# Side-chain changes in a minibinder against a mycobacterial HTH merR-type domain-containing protein

The target was an HTH merR-type domain-containing protein from Mycobacterium.

Target sequence: MTTPADNSLTTKAVAERLDTDPKTLRVFLRATSQGVGSGSRYTFTNKDVAPLKAKFTKWAAEREGAKKAKEDEAKSA

Starting binder sequence: SRAKRLAAIRSIEDELIDLGYPGEPNGPYLSLPDMISDTYNVVDDYAEYLSESDLAKLEAVINRYKRMAKNAKPISKAQHDKMVRDLVEALQ

All structures and binding outcomes here were computed, and none came from an assay.

## Variant 1

Asn41Gln + Asp44Gln was predicted to leave binding about the same as in the starting design, which remained the reference (the best design so far). In the binder's second helix, Gln41 kept asparagine's hydrogen bonds to target Thr11 and the backbone of target Tyr42, so the longer amide could apparently do the same job. Binder position 44 gave up a salt bridge with target Arg41 and rested against target Thr10 instead, suggesting that this charge pair was dispensable.

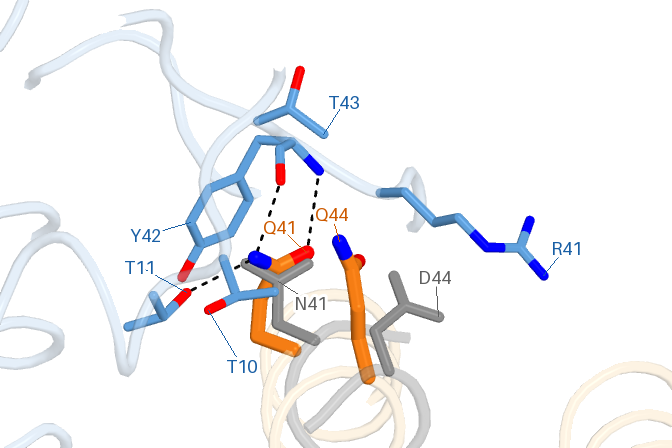
Asn41Gln + Asp44Gln near target Thr10, Thr11, Arg41 and Tyr42, with old side chains in gray, new ones in orange and target residues in blue. Only one of the repeated predictions is pictured each time, with dashes for its possible hydrogen bonds; some don't hold up in repeat predictions, and the text doesn't count them.

## Variant 2

Grafting Val42Asp + Asp44Glu onto the reference loosened its predicted grip. In the second helix, binder Val42 had only grazed target Arg26, while Asp44 had paired with target Arg41. Acids would seem to suit both arginines, but the variant had no reliable bound pose, so no new contacts could explain the loss.

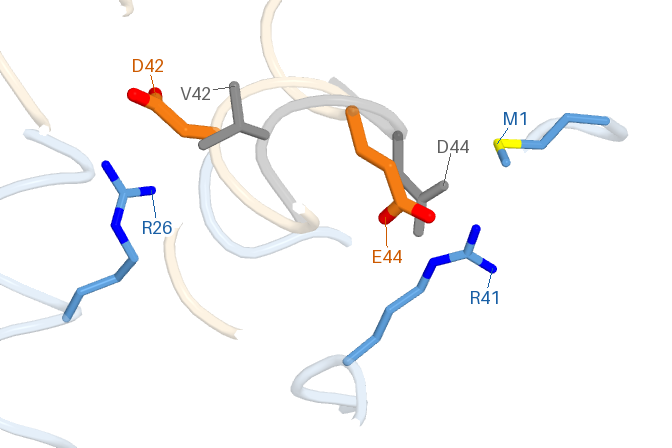
Asp44Glu + Val42Asp with target Arg26 and Arg41.

## Variant 3

The affinity of Pro22Leu + Gly23Ala was estimated to be close to that of the reference, which stayed in place. In the loop after the binder's first helix, Pro22 had lain against target Lys23 and Val27, whereas leucine met Val27 and Arg30. Binder position 23 made no lasting contact either way. Elsewhere, the binder lost contacts with target Tyr42 and gained others with Arg26, perhaps an even trade.

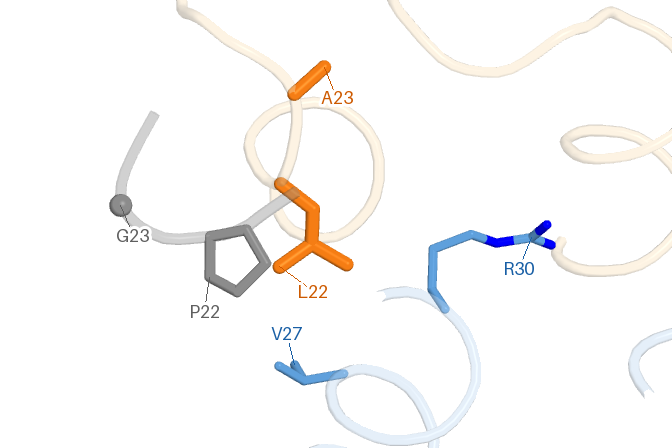
Pro22Leu + Gly23Ala beside target Val27 and Arg30, with the old binder laid onto the new pose.

## Variant 4

Comparing Asp34Glu + Ile36Val + Ser37Val + Lys66Met with the reference, predicted binding favored the reference. The variant could not be placed with confidence. Binder Asp34 and Ile36, in the second helix, had touched target Gly37 and Gly39 respectively, and Lys66 in the third had just brushed Gly39. Binder Ser37 had hydrogen-bonded to the target's loop backbone at Ser38, Gly39 and Ser40. Valine is branched and lacks a hydroxyl, making it a plausible culprit at position 37, though that change was not isolated.

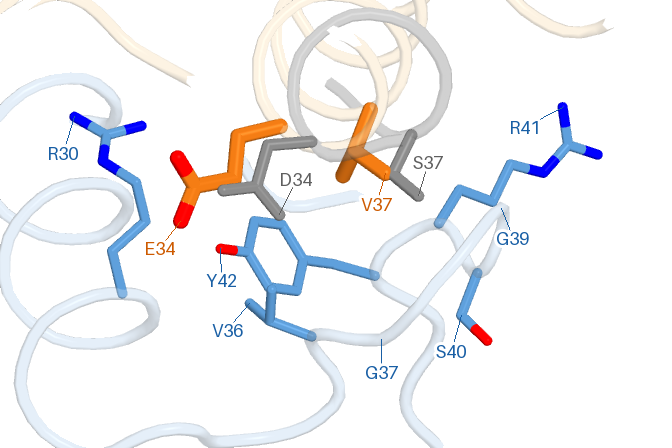
Ser37Val + Asp34Glu beside target Arg30 and the loop from Val36 to Tyr42.

## Variant 5

With Glu15Gln + Leu19Ile + Tyr21Phe, computed affinity stayed roughly level, and the reference was retained. Binder Glu15, in the first helix, had formed a salt bridge with target Arg26. Glutamine kept a hydrogen bond there, which may have been enough. In the binder's loop, position 19 lost its faint touch on Arg26 and position 21 its packing against target Arg30, at no evident net cost.

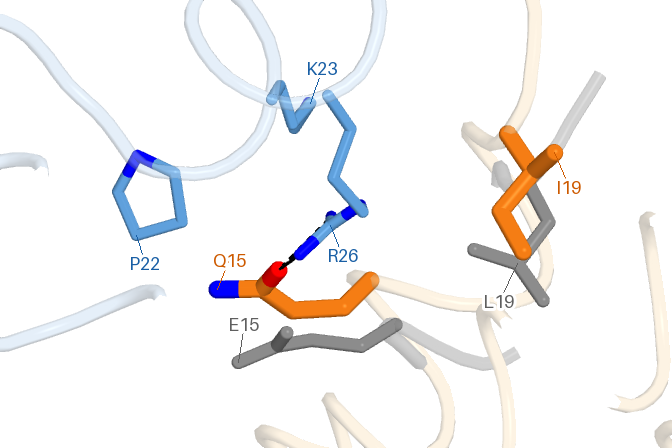
Glu15Gln + Leu19Ile near target Pro22, Lys23 and Arg26.

## Variant 6

Carrying Pro22His + Asn41Lys + Asp45Gln, the binder was expected to bind less well, and no dependable pose emerged. Besides replacing the loop proline, the variant swapped the amide that bonded to target Thr11 and Tyr42 for a cation. It also neutralized binder Asp45, a second-helix residue that had packed against target Lys12 and paired with Arg26. A shift toward positive charge probably suited this basic surface poorly.

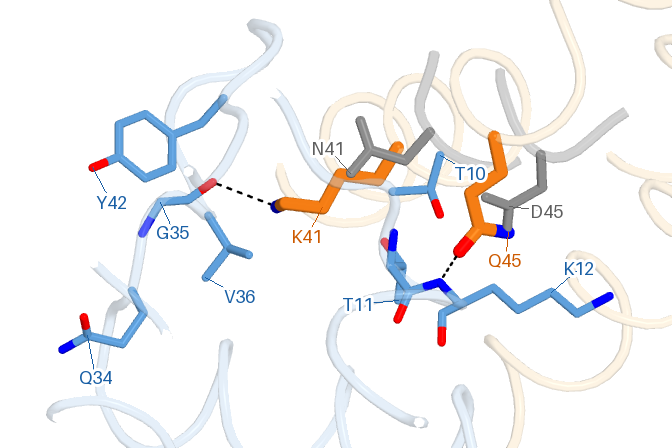
Asp45Gln + Asn41Lys with target Thr10, Thr11, Lys12 and Tyr42.

## Variant 7

Making Pro22Lys + Asn41Gln + Asp44Glu compromised predicted binding and left the pose uncertain. Binder Gln41 had been tolerated in variant 1, so suspicion fell on the other changes. Lysine at binder position 22 might have been repelled by target Lys23, which the proline had touched. Asp44Glu kept the charge facing target Arg41 but lengthened the side chain, and it had also been part of the weaker variant 2.

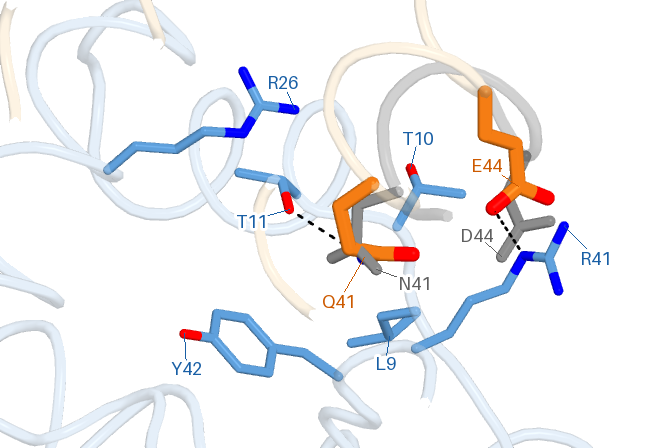
Asn41Gln + Asp44Glu near target Thr11, Arg26, Arg41 and Tyr42.

## Variant 8

Adding Asp18Glu + Pro22Tyr + Asp34Leu + Asp38Ser weakened the binder's modelled hold, with no trustworthy pose to inspect. Binder Asp18, in the first helix, had paired with target Lys23, and glutamate at least preserved its charge. Positions 22 and 34 gained bulk beside target Val27 and Gly37 respectively. The clearest chemical loss was binder Asp38 in the second helix, which had formed a salt bridge with target Arg30, hydrogen-bonded to Tyr42 and packed against Arg26. A short, neutral serine probably could not replace it.

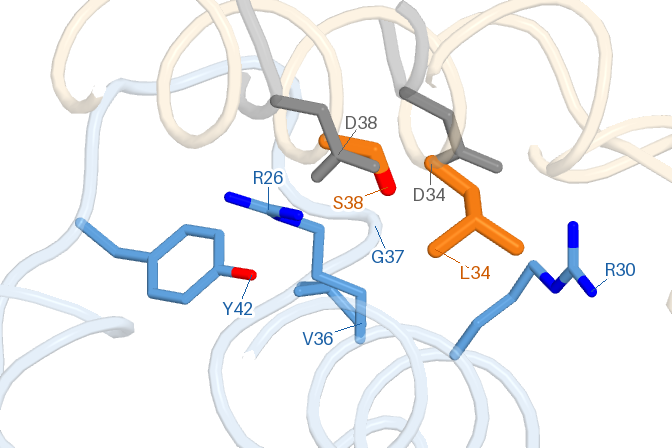
Asp34Leu + Asp38Ser with target Arg26, Arg30, Gly37 and Tyr42.

## Variant 9

The estimated affinity of Glu15Arg + Leu19Phe + Asp45Arg was lower than that of the reference. Binder Glu15 and Asp45 had both formed salt bridges with target Arg26, which Leu19 had only skimmed. The new arrangement was unresolved, but turning both acids into arginines likely replaced attraction with repulsion.

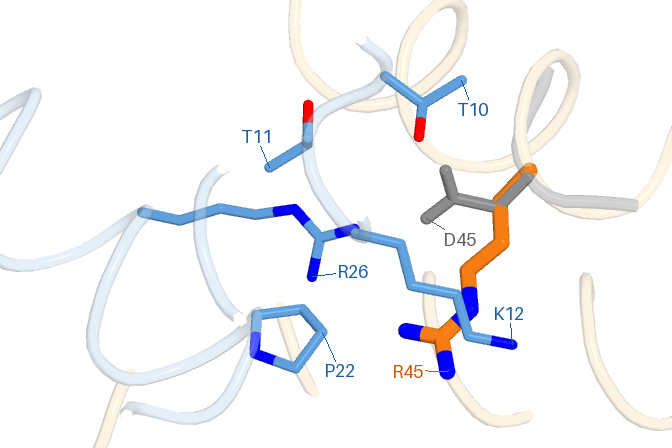
Asp45Arg near target Lys12 and Arg26, with the variant laid onto the earlier design's pose.

## Variant 10

Between Ser37His + Asp38Ser + Asp45Ser and the reference, the predicted advantage went to the reference. No convincing complex was found. In the binder's second helix, a bulky ring replaced the serine that had bonded to the target's loop backbone, and the acids paired with target Arg30 and Arg26 were removed. Crowding, lost charge or both could have been responsible.

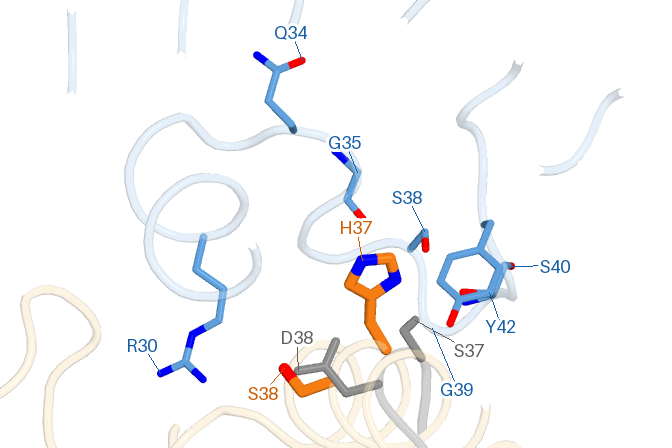
Ser37His + Asp38Ser near target Arg30, Ser38, Gly39, Ser40 and Tyr42.

## Variant 11

With Leu19Phe + Asp44Gln + Asp45Ala + Lys66His, computed affinity sank below the reference, and the binding mode was unclear. Binder Leu19 and Lys66 had made only marginal contact, and Gln44 had been tolerated in variant 1. That pointed tentatively to binder Asp45, since alanine could not reproduce its pairing with target Arg26. Leu19Phe, shared with variant 9, could not be ruled out.

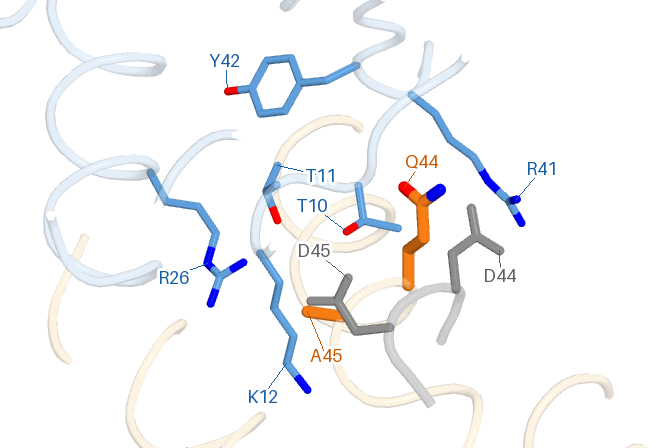
Asp45Ala + Asp44Gln with target Thr11, Lys12, Arg26 and Arg41.

## Variant 12

With Asp18Trp + Pro22Glu in place, the binder was expected to bind about equally well, so the reference stood. Binder Trp18 still lay against target Lys23 but lost the aspartate's salt bridge and backbone hydrogen bond. Binder Glu22 kept the contact with target Val27 and let go of Lys23. Either the polar links to Lys23 mattered little, or the two changes offset each other.

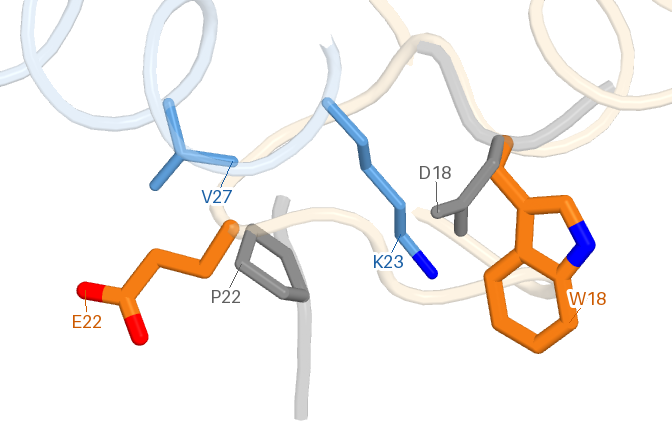
Asp18Trp + Pro22Glu beside target Lys23 and Val27, with the old binder laid onto the new pose.

## Variant 13

Introducing Pro22Glu + Asn41Gln + Glu52Ser improved predicted binding, and this became the reference. Binder Glu22 traded proline's packing on target Lys23 and Val27 for a salt bridge with Arg63. Gln41 preserved the bonds to target Thr11 and Tyr42, while position 52, in the binder's third helix, made no steady contact before or after. The new salt bridge was an attractive explanation, but Glu22 and Gln41 had each appeared in a tied variant, so no single change could take the credit.

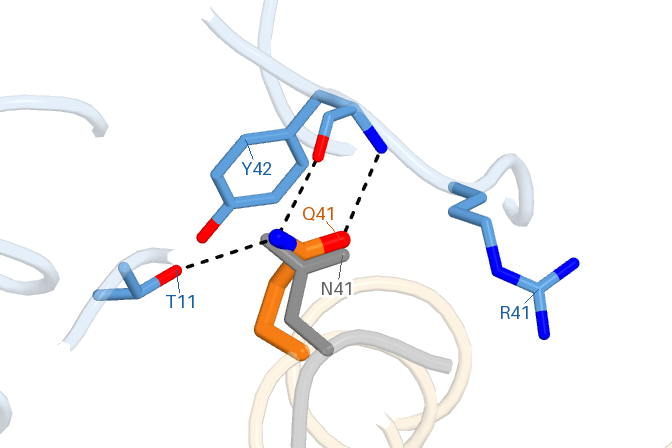
Asn41Gln with target Thr11, Arg41 and Tyr42.

## Variant 14

Grafting Glu13Lys + Glu24Asp + Asp34Glu + Asp44Gln onto the new reference tightened its predicted grip, and all four changes were carried forward. Binder positions 13 (first helix) and 24 (loop) had no stable target contacts. Asp34 had by now been paired with target Arg30. Glu34 lost that salt bridge but packed against Arg30 and Gly37 and made a backbone-to-backbone hydrogen bond with Gly37. Binder Gln44 exchanged the salt bridge with target Arg41 for a hydrogen bond to the Tyr42 backbone.

Elsewhere, binder Glu22 picked up target Arg30, and binder Asp18 and Tyr21 gained backbone hydrogen bonds to Lys23, while binder Ser37 and Asp38 lost contacts with Tyr42. The added backbone bonding may have outweighed the losses. Glu34 had also been in the weaker variant 4, so its effect could not be judged apart from its companions.

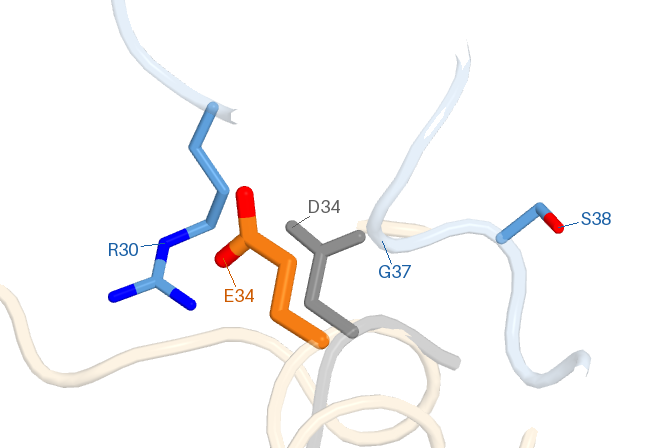
Asp34Glu beside target Arg30, Gly37 and Ser38.

## Variant 15

The affinity of Leu19Ala + Pro33Leu + Ser37Pro + Tyr40Leu was estimated to be far below that of the reference, with no credible pose. Binder Leu19 had been peripheral, but the other residues lined the second helix against the target's loop. Binder Pro33 had bonded through its backbone to target Gly39, Ser37 had bonded to the backbone from Ser38 to Ser40, and Tyr40 had covered Gly39, Ser40 and Arg41. Proline at 37 removed the hydroxyl and probably distorted the helix, while leucine at 40 offered less surface than the ring.

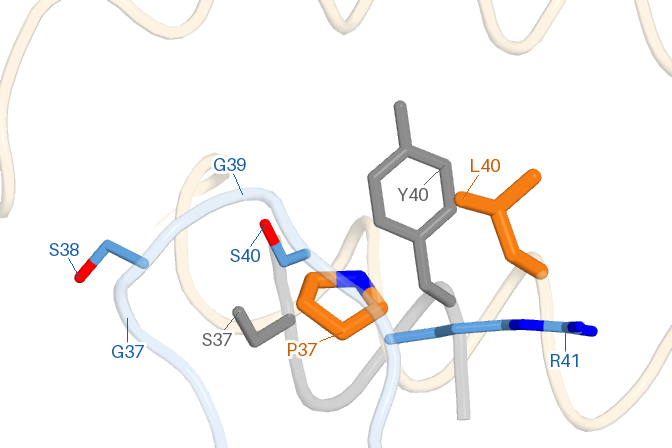
Ser37Pro + Tyr40Leu against the target loop from Gly37 to Arg41.

## Variant 16

Setting Leu16Ile + Glu48Asp against the reference, predicted binding favored the variant, which took over as the reference. Neither binder position, in the first and second helices respectively, held a steady target contact before or after. Binder Glu22 switched its salt bridge from target Arg30 back to Arg63, and binder Asp18 stopped packing against Lys23. The contacts did not clearly explain the gain.

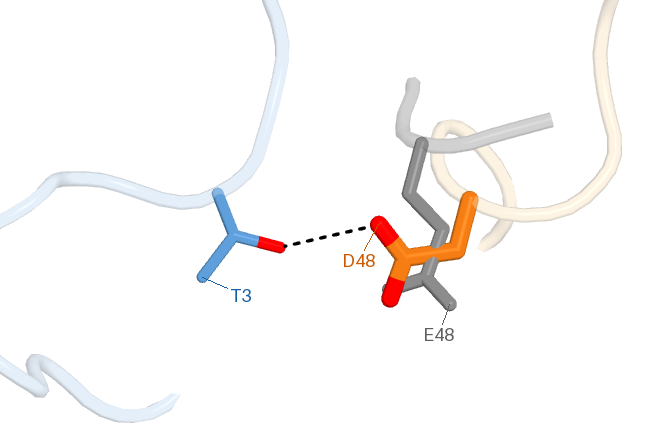
Glu48Asp with target Thr3.

## Variant 17

With Glu15Gly + Glu34Arg + Glu59Asn + Lys66Phe, computed affinity fell far below the reference, and the pose was indeterminate. Binder Glu15 had paired with target Arg26, and Glu59 in the third helix with target Arg41. Both acids were removed, and binder position 34 became positive where it had lain against target Arg30. Binder Lys66 had hardly reached target Gly39. Lost charge complementarity was the likeliest cause, perhaps compounded by glycine destabilizing the first helix.

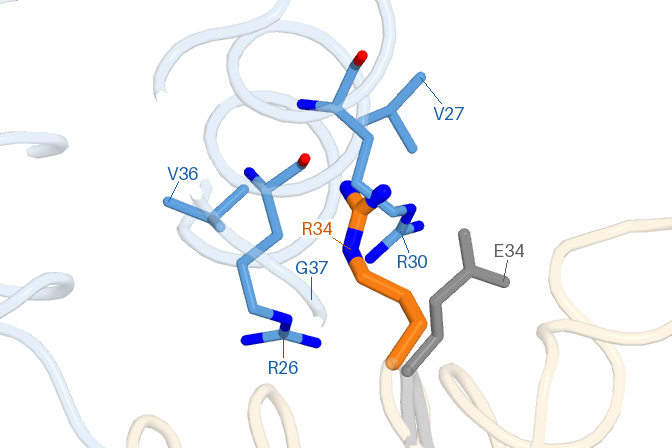
Glu34Arg near target Arg26, Arg30 and Gly37, with the variant laid onto the earlier design's pose.

## The best design and what the target wanted

Variant 16 was the best overall and was predicted to bind far better than the start, with a confidently modelled interface. It carried Glu13Lys + Leu16Ile + Pro22Glu + Glu24Asp + Asp34Glu + Asn41Gln + Asp44Gln + Glu48Asp + Glu52Ser.

Final binder sequence: SRAKRLAAIRSIKDEIIDLGYEGDPNGPYLSLPEMISDTYQVVQDYADYLSSSDLAKLEAVINRYKRMAKNAKPISKAQHDKMVRDLVEALQ

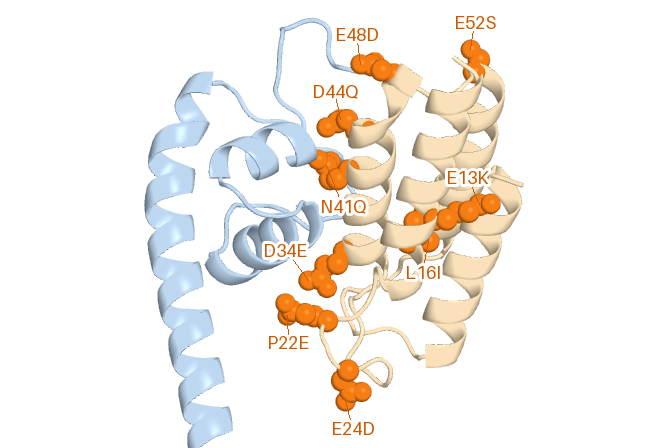
The whole final complex, with the target in pale blue, the binder in pale orange and side chains that differ from the start as orange spheres.

The predictions favored a second helix fitted closely to the target's Gly37 to Tyr42 loop, with hydrogen bonds to its backbone. On the binder, that meant a small hydroxyl at 37, flanked by Pro33, Glu34, Ile36 and the ring of Tyr40. Neutral amides suited binder position 41, facing target Thr11 and Tyr42, and position 44, facing the Tyr42 backbone.

They also favored acids opposite the target's basic residues: binder Asp38 with Arg26 and Arg30, Glu15 with Arg26, Asp18 with Lys23, Glu22 with Arg63, and Glu59 with Arg41. Binder Asp45 ended up against target Thr11 and Lys12, bonding to their backbone. The acids at 15 and 18 looked more negotiable, since each was replaced in a tied variant.

Every variant that replaced binder Ser37, Asp38 or Asp45 was predicted to bind worse, as was every one that put lysine or arginine at 15, 22, 34, 41 or 45. Those changes always came with others, so the individual blame remained an inference, but the predictions favored leaving those three residues intact and keeping new positive charge off the binding face.